Designing a minibinder for a putative PIN family toxin

The target is a putative toxin-antitoxin system toxin component of the PIN family, from the Patescibacteria group.

Target sequence: MLKAVLDTNVLINGVQDEASYSFRIIKAVIEGKITAVVNRQLQQENRLKTSELIKDQGYKEFLENYYYKTEFIKRYSHENVVEWDEEDNKLIAAALDGGAKFVVTEDRDLLFLGEHKGIRMVTPQEFWRYYQENEEGASSDWQDWMKNLIGK

Starting binder sequence: SAFLNFLLNTKDAELTRAMKVAAYRHMNLMEVAQRRGDERLARQLQALLQRLARQLARIEKEPDEARLIRRAKRAFNEFRREVDALERAAQ

Computed backbone of the complex, before any changes:
Amino acid sequence: MLKAVLDTNVLINGVQDEASYSFRIIKAVIEGKITAVVNRQLQQENRLKTSELIKDQGYKEFLENYYYKTEFIKRYSHENVVEWDEEDNKLIAAALDGGAKFVVTEDRDLLFLGEHKGIRMVTPQEFWRYYQENEEGASSDWQDWMKNLIGK
Amino acid sequence: SAFLNFLLNTKDAELTRAMKVAAYRHMNLMEVAQRRGDERLARQLQALLQRLARQLARIEKEPDEARLIRRAKRAFNEFRREVDALERAAQ
Repeated sequence: MLKAVLDTNVLINGVQDEASYSFRIIKAVIEGKITAVVNRQLQQENRLKTSELIKDQGYKEFLENYYYKTEFIKRYSHENVVEWDEEDNKLIAAALDGGAKFVVTEDRDLLFLGEHKGIRMVTPQEFWRYYQENEEGASSDWQDWMKNLIGK
Repeated sequence: SAFLNFLLNTKDAELTRAMKVAAYRHMNLMEVAQRRGDERLARQLQALLQRLARQLARIEKEPDEARLIRRAKRAFNEFRREVDALERAAQ
């Protein structure tokens, strides 16, 4: 099963559009199709920021389901990859501790870093594409698409 | 159909990936277009799909299997690139 750490901006941006890749990723976590890794510090930050910035009650309930489904990692390691940004270091540390291969973010500094210790920094779009294209058993919808394309 | 069964059961991993990626890129962007009510984008995506269907109908008639596979890979990859271009233009 694919494991990732989701940046707070991904959780916030999902509120605007259910067609967005951020929303689809969060929904896939709720459905148990993707494992989202958190540690205590990241979970606390995520809850604080989303409670401050999200006004829509339906989306707040959606995020509560997300928080319930996360894989909680009790261990916290320190990473000093981005000297001026402790929040970005928390994301990378959580990924290392939880065995996640991805940090999903819209933060340009993290995306520019690209990769650290085998962990890839990716946009929600890049992550969703990877999930669909590379996870076996994620879906057989592409075969139905082919049937409709070529016909009967 | 024999052609559909041939494509879905191909042992060519690159062709399988080309079909899979093309399908997901089209389905994902069509979902965005429909949920946002972007009728122009939905029409553009449908037009691309219809063009791909016509190309595949011609490719089905190819008597050389190796050439059929190469033409199919090219058709799906070109389709996928066009879908990606529409997505960039819509952002």

All structures and binding outcomes here are computed predictions, and none comes from an assay.

Mutant 1. In helix 2 of the starting binder, the first baseline, V21 rests against target E133 and E31 forms a salt bridge with target R24. What happens with V21A and E31D?

Prediction: The modelled interaction is about as strong as before, and the baseline stays. Both shorter side chains keep their partners, which may explain the tolerance, although binder R17 loses its salt bridge to E133 and binder N28 its hydrogen bonds to R24.

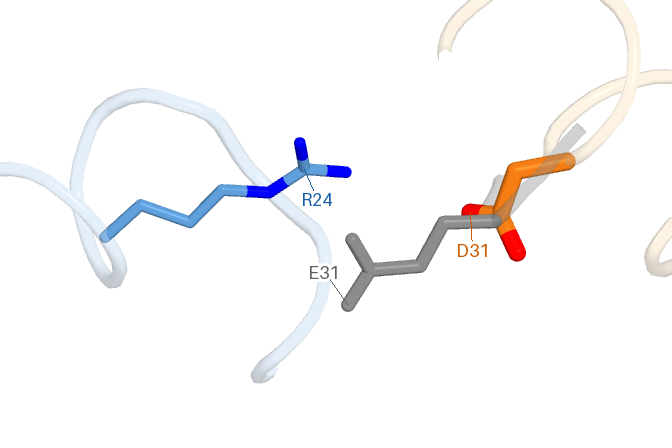
E31D beside target R24, with the old side chain gray, the new one orange and the target blue, as in all close-ups. Dashes in these pictures mark polar contacts in a single prediction; the text goes by what most predictions agree on, which may be fewer bonds.

Mutant 2. Also in helix 2, A23 touches target W142 and W145, while Y24 lies against target Q132 and W142 and hydrogen-bonds to the S139 backbone. How do A23G and Y24F fare?

Prediction: The pair is predicted to boost binding greatly and becomes the baseline. G23 only grazes W145, and F24 gives up the hydrogen bond but sits against Q132, S139 and W142. Removing a methyl and a hydroxyl may let the helix settle closer to the tryptophans, though neither substitution can be credited alone.

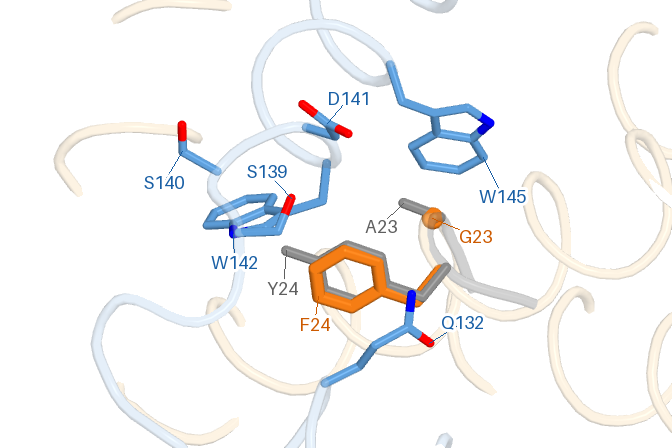
Y24F and A23G with target Q132, S139, S140, D141, W142 and W145.

Mutant 3. Binder G23 grazes target W145, and A53 in helix 3 scarcely reaches target L149. What follows from G23A with A53V?

Prediction: This mutant is far less likely to bind, by the model, and is dropped. A23 regains both tryptophans and V53 meets L149, but binder M27 loses W142. The restored methyl may act as a wedge, although this pair cannot separate the two effects.

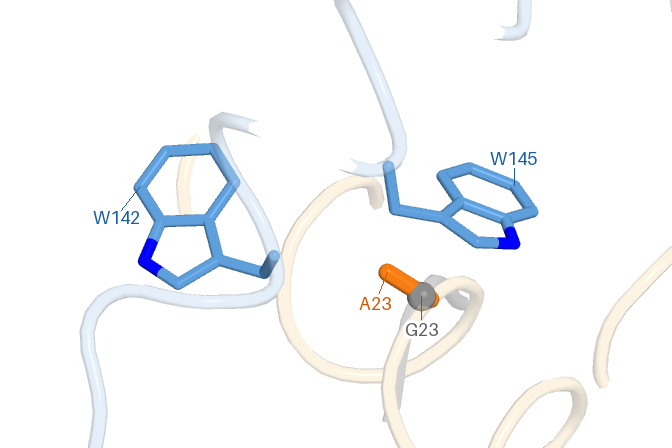
G23A beside target W142 and W145.

Mutant 4. H26 in binder helix 2 both leans on target W145 and hydrogen-bonds to it. What does H26F do?

Prediction: It is expected to reduce affinity, so H26 stays. F26 still touches W145, but a phenyl ring cannot replace the histidine's hydrogen bond, the likely source of the loss.

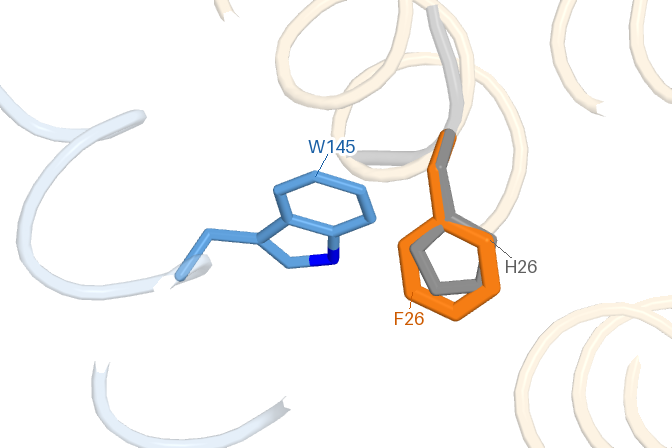
H26F beside target W145.

Mutant 5. K20 in binder helix 2 lies along target E133 and W142, and E31 pairs with target R24. How do K20R and E31D compare with the baseline?

Prediction: They underperform in silico and are not kept. R20 retains W142 and trades its packing against E133 for a hydrogen bond to that residue's backbone. D31 keeps the salt bridge, while binder N28 loses target Y21 and its backbone hydrogen bond to R24. Since E31D appeared in a neutral mutant earlier, suspicion leans toward the arginine.

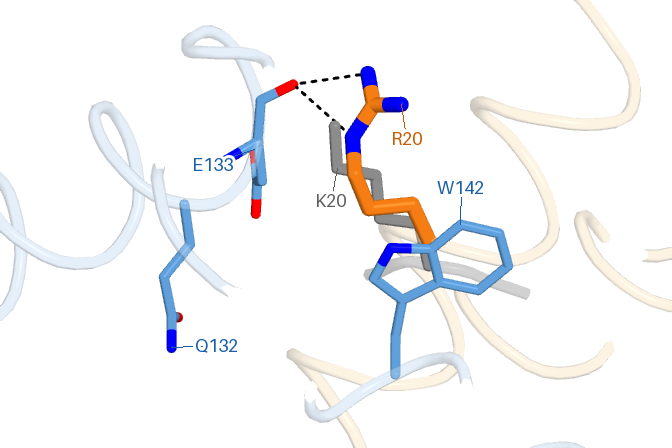
K20R with target Q132, E133 and W142.

Mutant 6. Binder K20 touches target E133 and W142, and G23 brushes target W145. What if K20R is combined with G23A?

Prediction: The modelled interaction gets weaker, and the baseline holds. R20 again bonds to the E133 backbone, and A23 contacts both tryptophans. Binder M27 loses W142, as in mutant 3, and N28 loses its backbone bond to target R24. Extra bulk at either position may shift the helix.

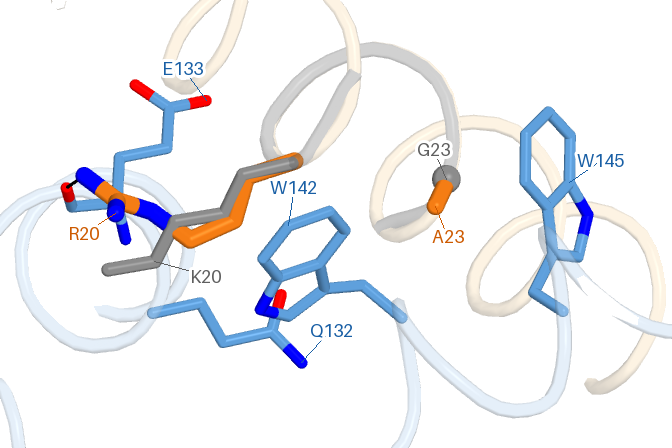
K20R and G23A with target Q132, E133, W142 and W145.

Mutant 7. L8 in binder helix 1 nestles against target W142 and M146, while K20 spans target E133 and W142. What is the effect of L8T and K20S?

Prediction: They are predicted to diminish binding sharply and are discarded. T8 retains only a faint contact with M146, and S20 keeps W142 but no longer reaches E133. Short polar side chains probably leave this hydrophobic surface poorly covered.

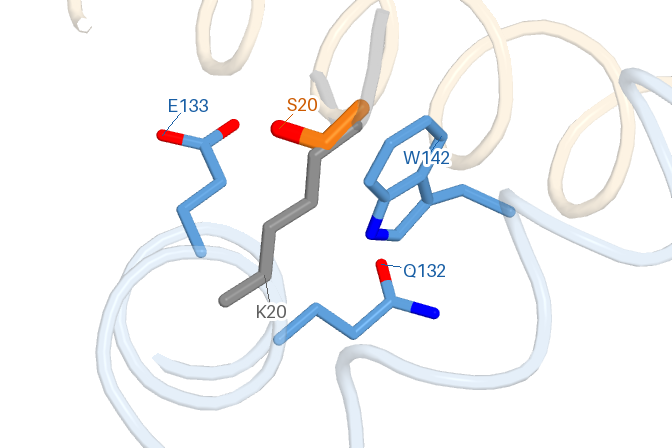
K20S with target Q132, E133 and W142.

Mutant 8. In binder helix 2, R25 forms a salt bridge with target E133 and lies against the like-charged target R129, while M27 touches target D141, W142 and W145. Where do R25Q and M27V lead?

Prediction: The mutant underperforms badly in silico and is set aside. Q25 stays against R129 without the charge repulsion but forfeits the salt bridge, and V27 reaches only W145. Binder R17 also loses its hydrogen bond to the E133 backbone. These losses seem to outweigh any electrostatic relief or the new contact between binder F24 and target A138.

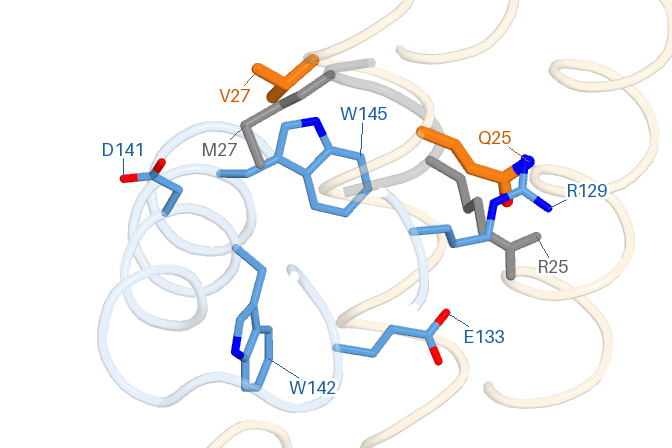
M27V and R25Q with target R129, E133, D141, W142 and W145.

Mutant 9. With binder K20 resting on target E133 and W142, what does K20R do alone?

Prediction: It is less likely to bind, by the model, so lysine remains. R20 makes the same backbone hydrogen bond, and binder N28 again loses target Y21 and its backbone bond to R24. Binder R35 also switches its salt bridge from target E18 to D17. Arginine preserves the charge, so its broader tip is the likely problem, and it could account for the declines in mutants 5 and 6.

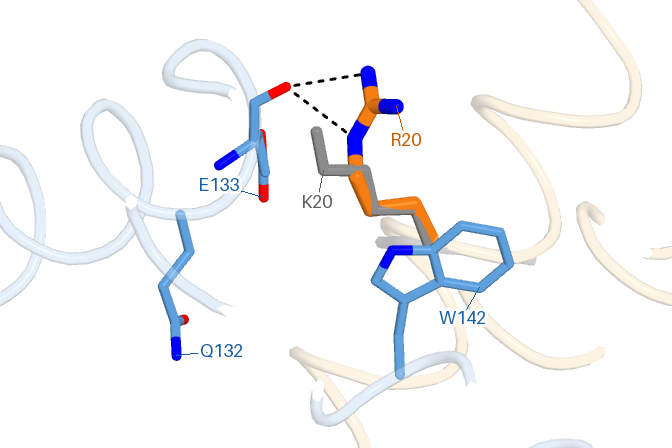
K20R with target Q132, E133 and W142.

Mutant 10. Binder K20 contacts target E133 and W142, and E31 is salt-bridged to target R24. How does the binder respond to K20G and E31Y?

Prediction: The modelled interaction gets much weaker, and neither substitution is kept. G20 hardly meets W142, and Y31 lies against R24 without a salt bridge. Binder L7 and M19 gain contacts, but L8 loses target M146, T16 loses W142 and R17 loses its backbone bond to E133. Removing the lysine may unsettle this whole region, though the tyrosine could contribute.

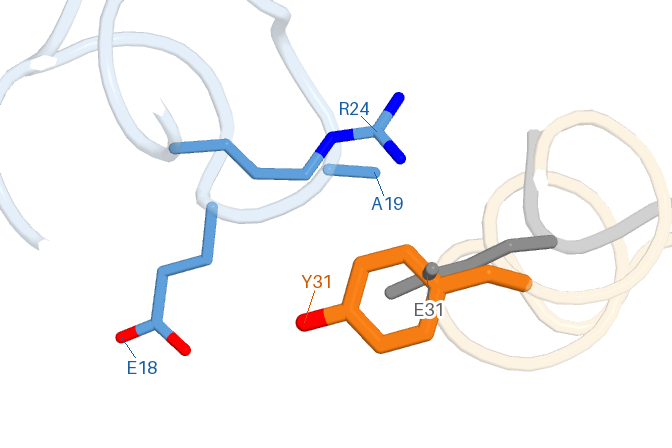
E31Y with target E18, A19 and R24.

Mutant 11. Binder A53 makes only marginal contact with target L149. What comes of A53V by itself?

Prediction: Expected affinity is essentially unchanged, and the baseline stays. V53 does reach L149, but binder L49, L52, L56 and F76 already surround that residue, perhaps leaving little to gain. This points to G23A as the main liability in mutant 3, although the milder decline in mutant 6 suggests that its cost depends on context.

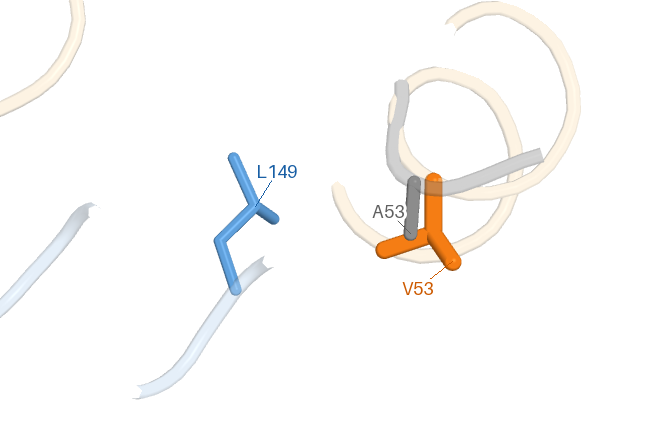
A53V beside target L149.

Mutant 12. R17 in binder helix 2 holds target E133 through a salt bridge and a hydrogen bond to its backbone. What does R17Q change?

Prediction: It is predicted to diminish binding and is not adopted. Q17 keeps the hydrogen bond but lacks the charge for a salt bridge, and binder N28 loses its contacts with target Y21 and R24. Mutant 1 tolerated losing this bridge and the N28 bonds to R24, so arginine's charge or length may matter more than any one contact.

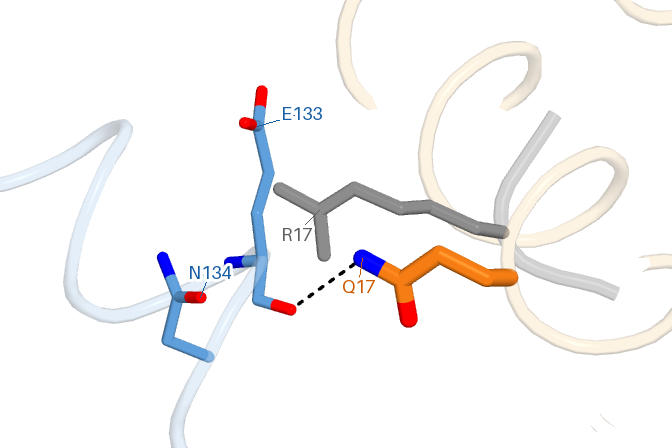
R17Q with target E133 and N134.

Mutant 13. In binder helix 2, A22 just brushes target W145, and E31 forms its salt bridge with target R24. What is the result of A22S with E31Q?

Prediction: This mutant is more likely to bind, by the model, and becomes the baseline. S22 makes fuller contact with W145, and Q31 holds R24 through a hydrogen bond. A neutral partner for R24 appears sufficient, but the gain could come from either substitution or both.

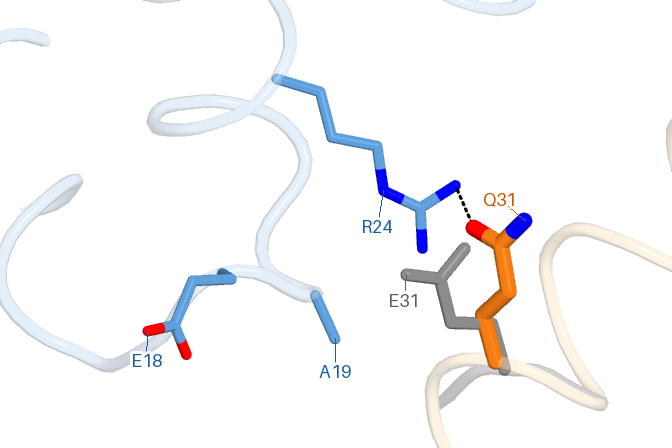
E31Q with target E18, A19 and R24.

Mutant 14. V32 in binder helix 2 sits at the edge of contact with target A19 and R24. How does V32I perform?

Prediction: It is expected to enhance affinity and is carried into the baseline. I32 fits against target A19 and Y21, and binder E87 now also leans on Y21. The extra carbon probably fills a gap where the target's loop meets a helix.

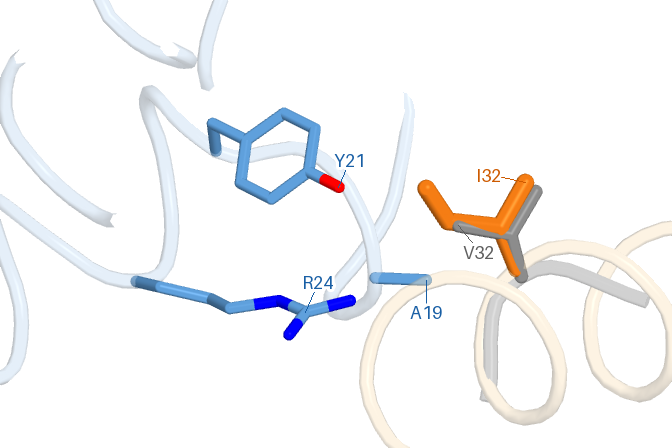
V32I with target A19, Y21 and R24.

Mutant 15. Binder R17 grips target E133. In helix 4, E87 hydrogen-bonds to target Y21 and Q125 and forms a salt bridge with target R129. What happens with R17K and E87M?

Prediction: The pair is expected to reduce affinity greatly and is dropped. K17 lets go of E133 and only skims N134, while M87 makes just glancing contact with its former partners. Binder K20, N28 and Q31 also lose hydrogen bonds. Lysine may lack the reach and geometry of arginine, and methionine cannot stand in for a carboxylate, but their shares of the loss are unknown.

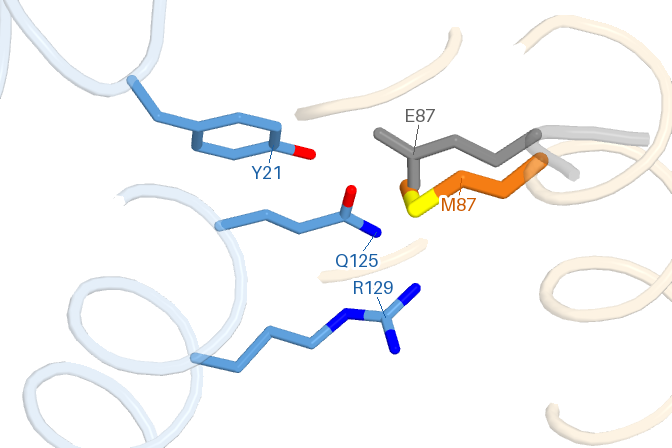
E87M with target Y21, Q125 and R129.

Mutant 16. Binder R17 pairs with target E133, and M27 lies among target D141, W142 and W145. What do R17E and M27F bring?

Prediction: They underperform in silico, leaving the baseline in place. E17 puts a negative charge near E133, and F27 has no stable contact with the target, although binder L52 gains W145. Charge repulsion and a rigid ring that fits less readily than methionine are both plausible causes.

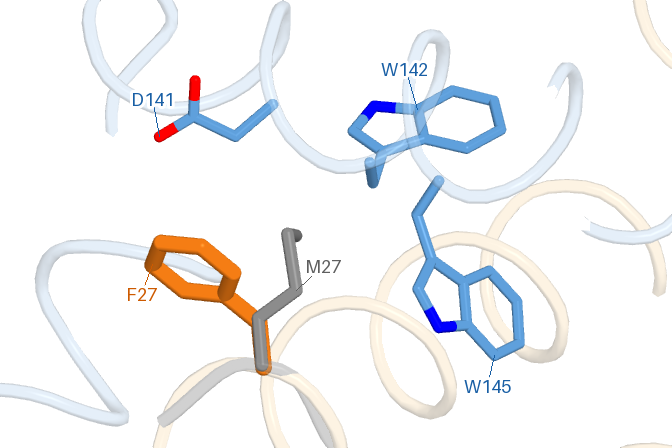
M27F with target D141, W142 and W145.

The best design overall is mutant 14, which carries A22S, A23G, Y24F, E31Q and V32I. It far outperforms the starting binder in silico, and its interface is predicted with confidence.

Final binder sequence: SAFLNFLLNTKDAELTRAMKVSGFRHMNLMQIAQRRGDERLARQLQALLQRLARQLARIEKEPDEARLIRRAKRAFNEFRREVDALERAAQ

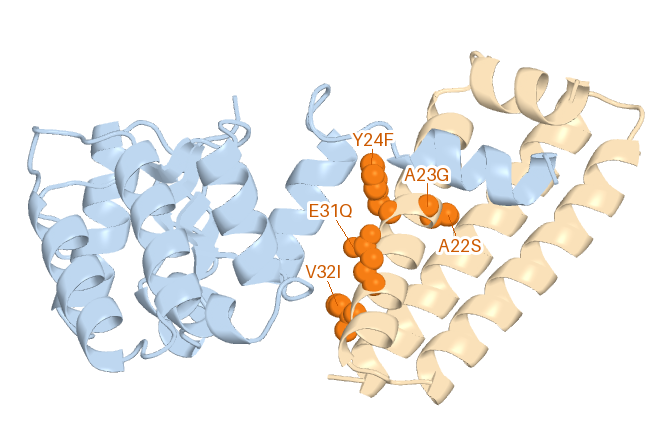
The whole final complex, with the target pale blue, the binder pale orange and the side chains that differ from the start as orange spheres.

The predictions favor a close hydrophobic fit around target W142, W145, M146, L149 and I150. Binder L4, L8, M19, L49, L52, L56 and F76 supply much of it, though of these only L8 is varied here. Beside the tryptophans, the favored arrangement is glycine at binder position 23 with phenylalanine at 24, a hydrogen-bonding histidine at 26 and a flexible methionine at 27.

On the polar side, the predictions favor binder R17, K20 and R25 around target E133, and a carboxylate at 87 facing target Y21, Q125 and R129. They also favor glutamine at 31 for target R24, tested together with serine at 22, and isoleucine at 32 against target A19 and Y21.

The clearest substitutions to avoid, by the model, are K20R, H26F and R17Q, each unfavorable alone. Restoring alanine at 23, shortening 8 or 20, and replacing R25, M27 or E87 also look risky, although that evidence comes from paired substitutions.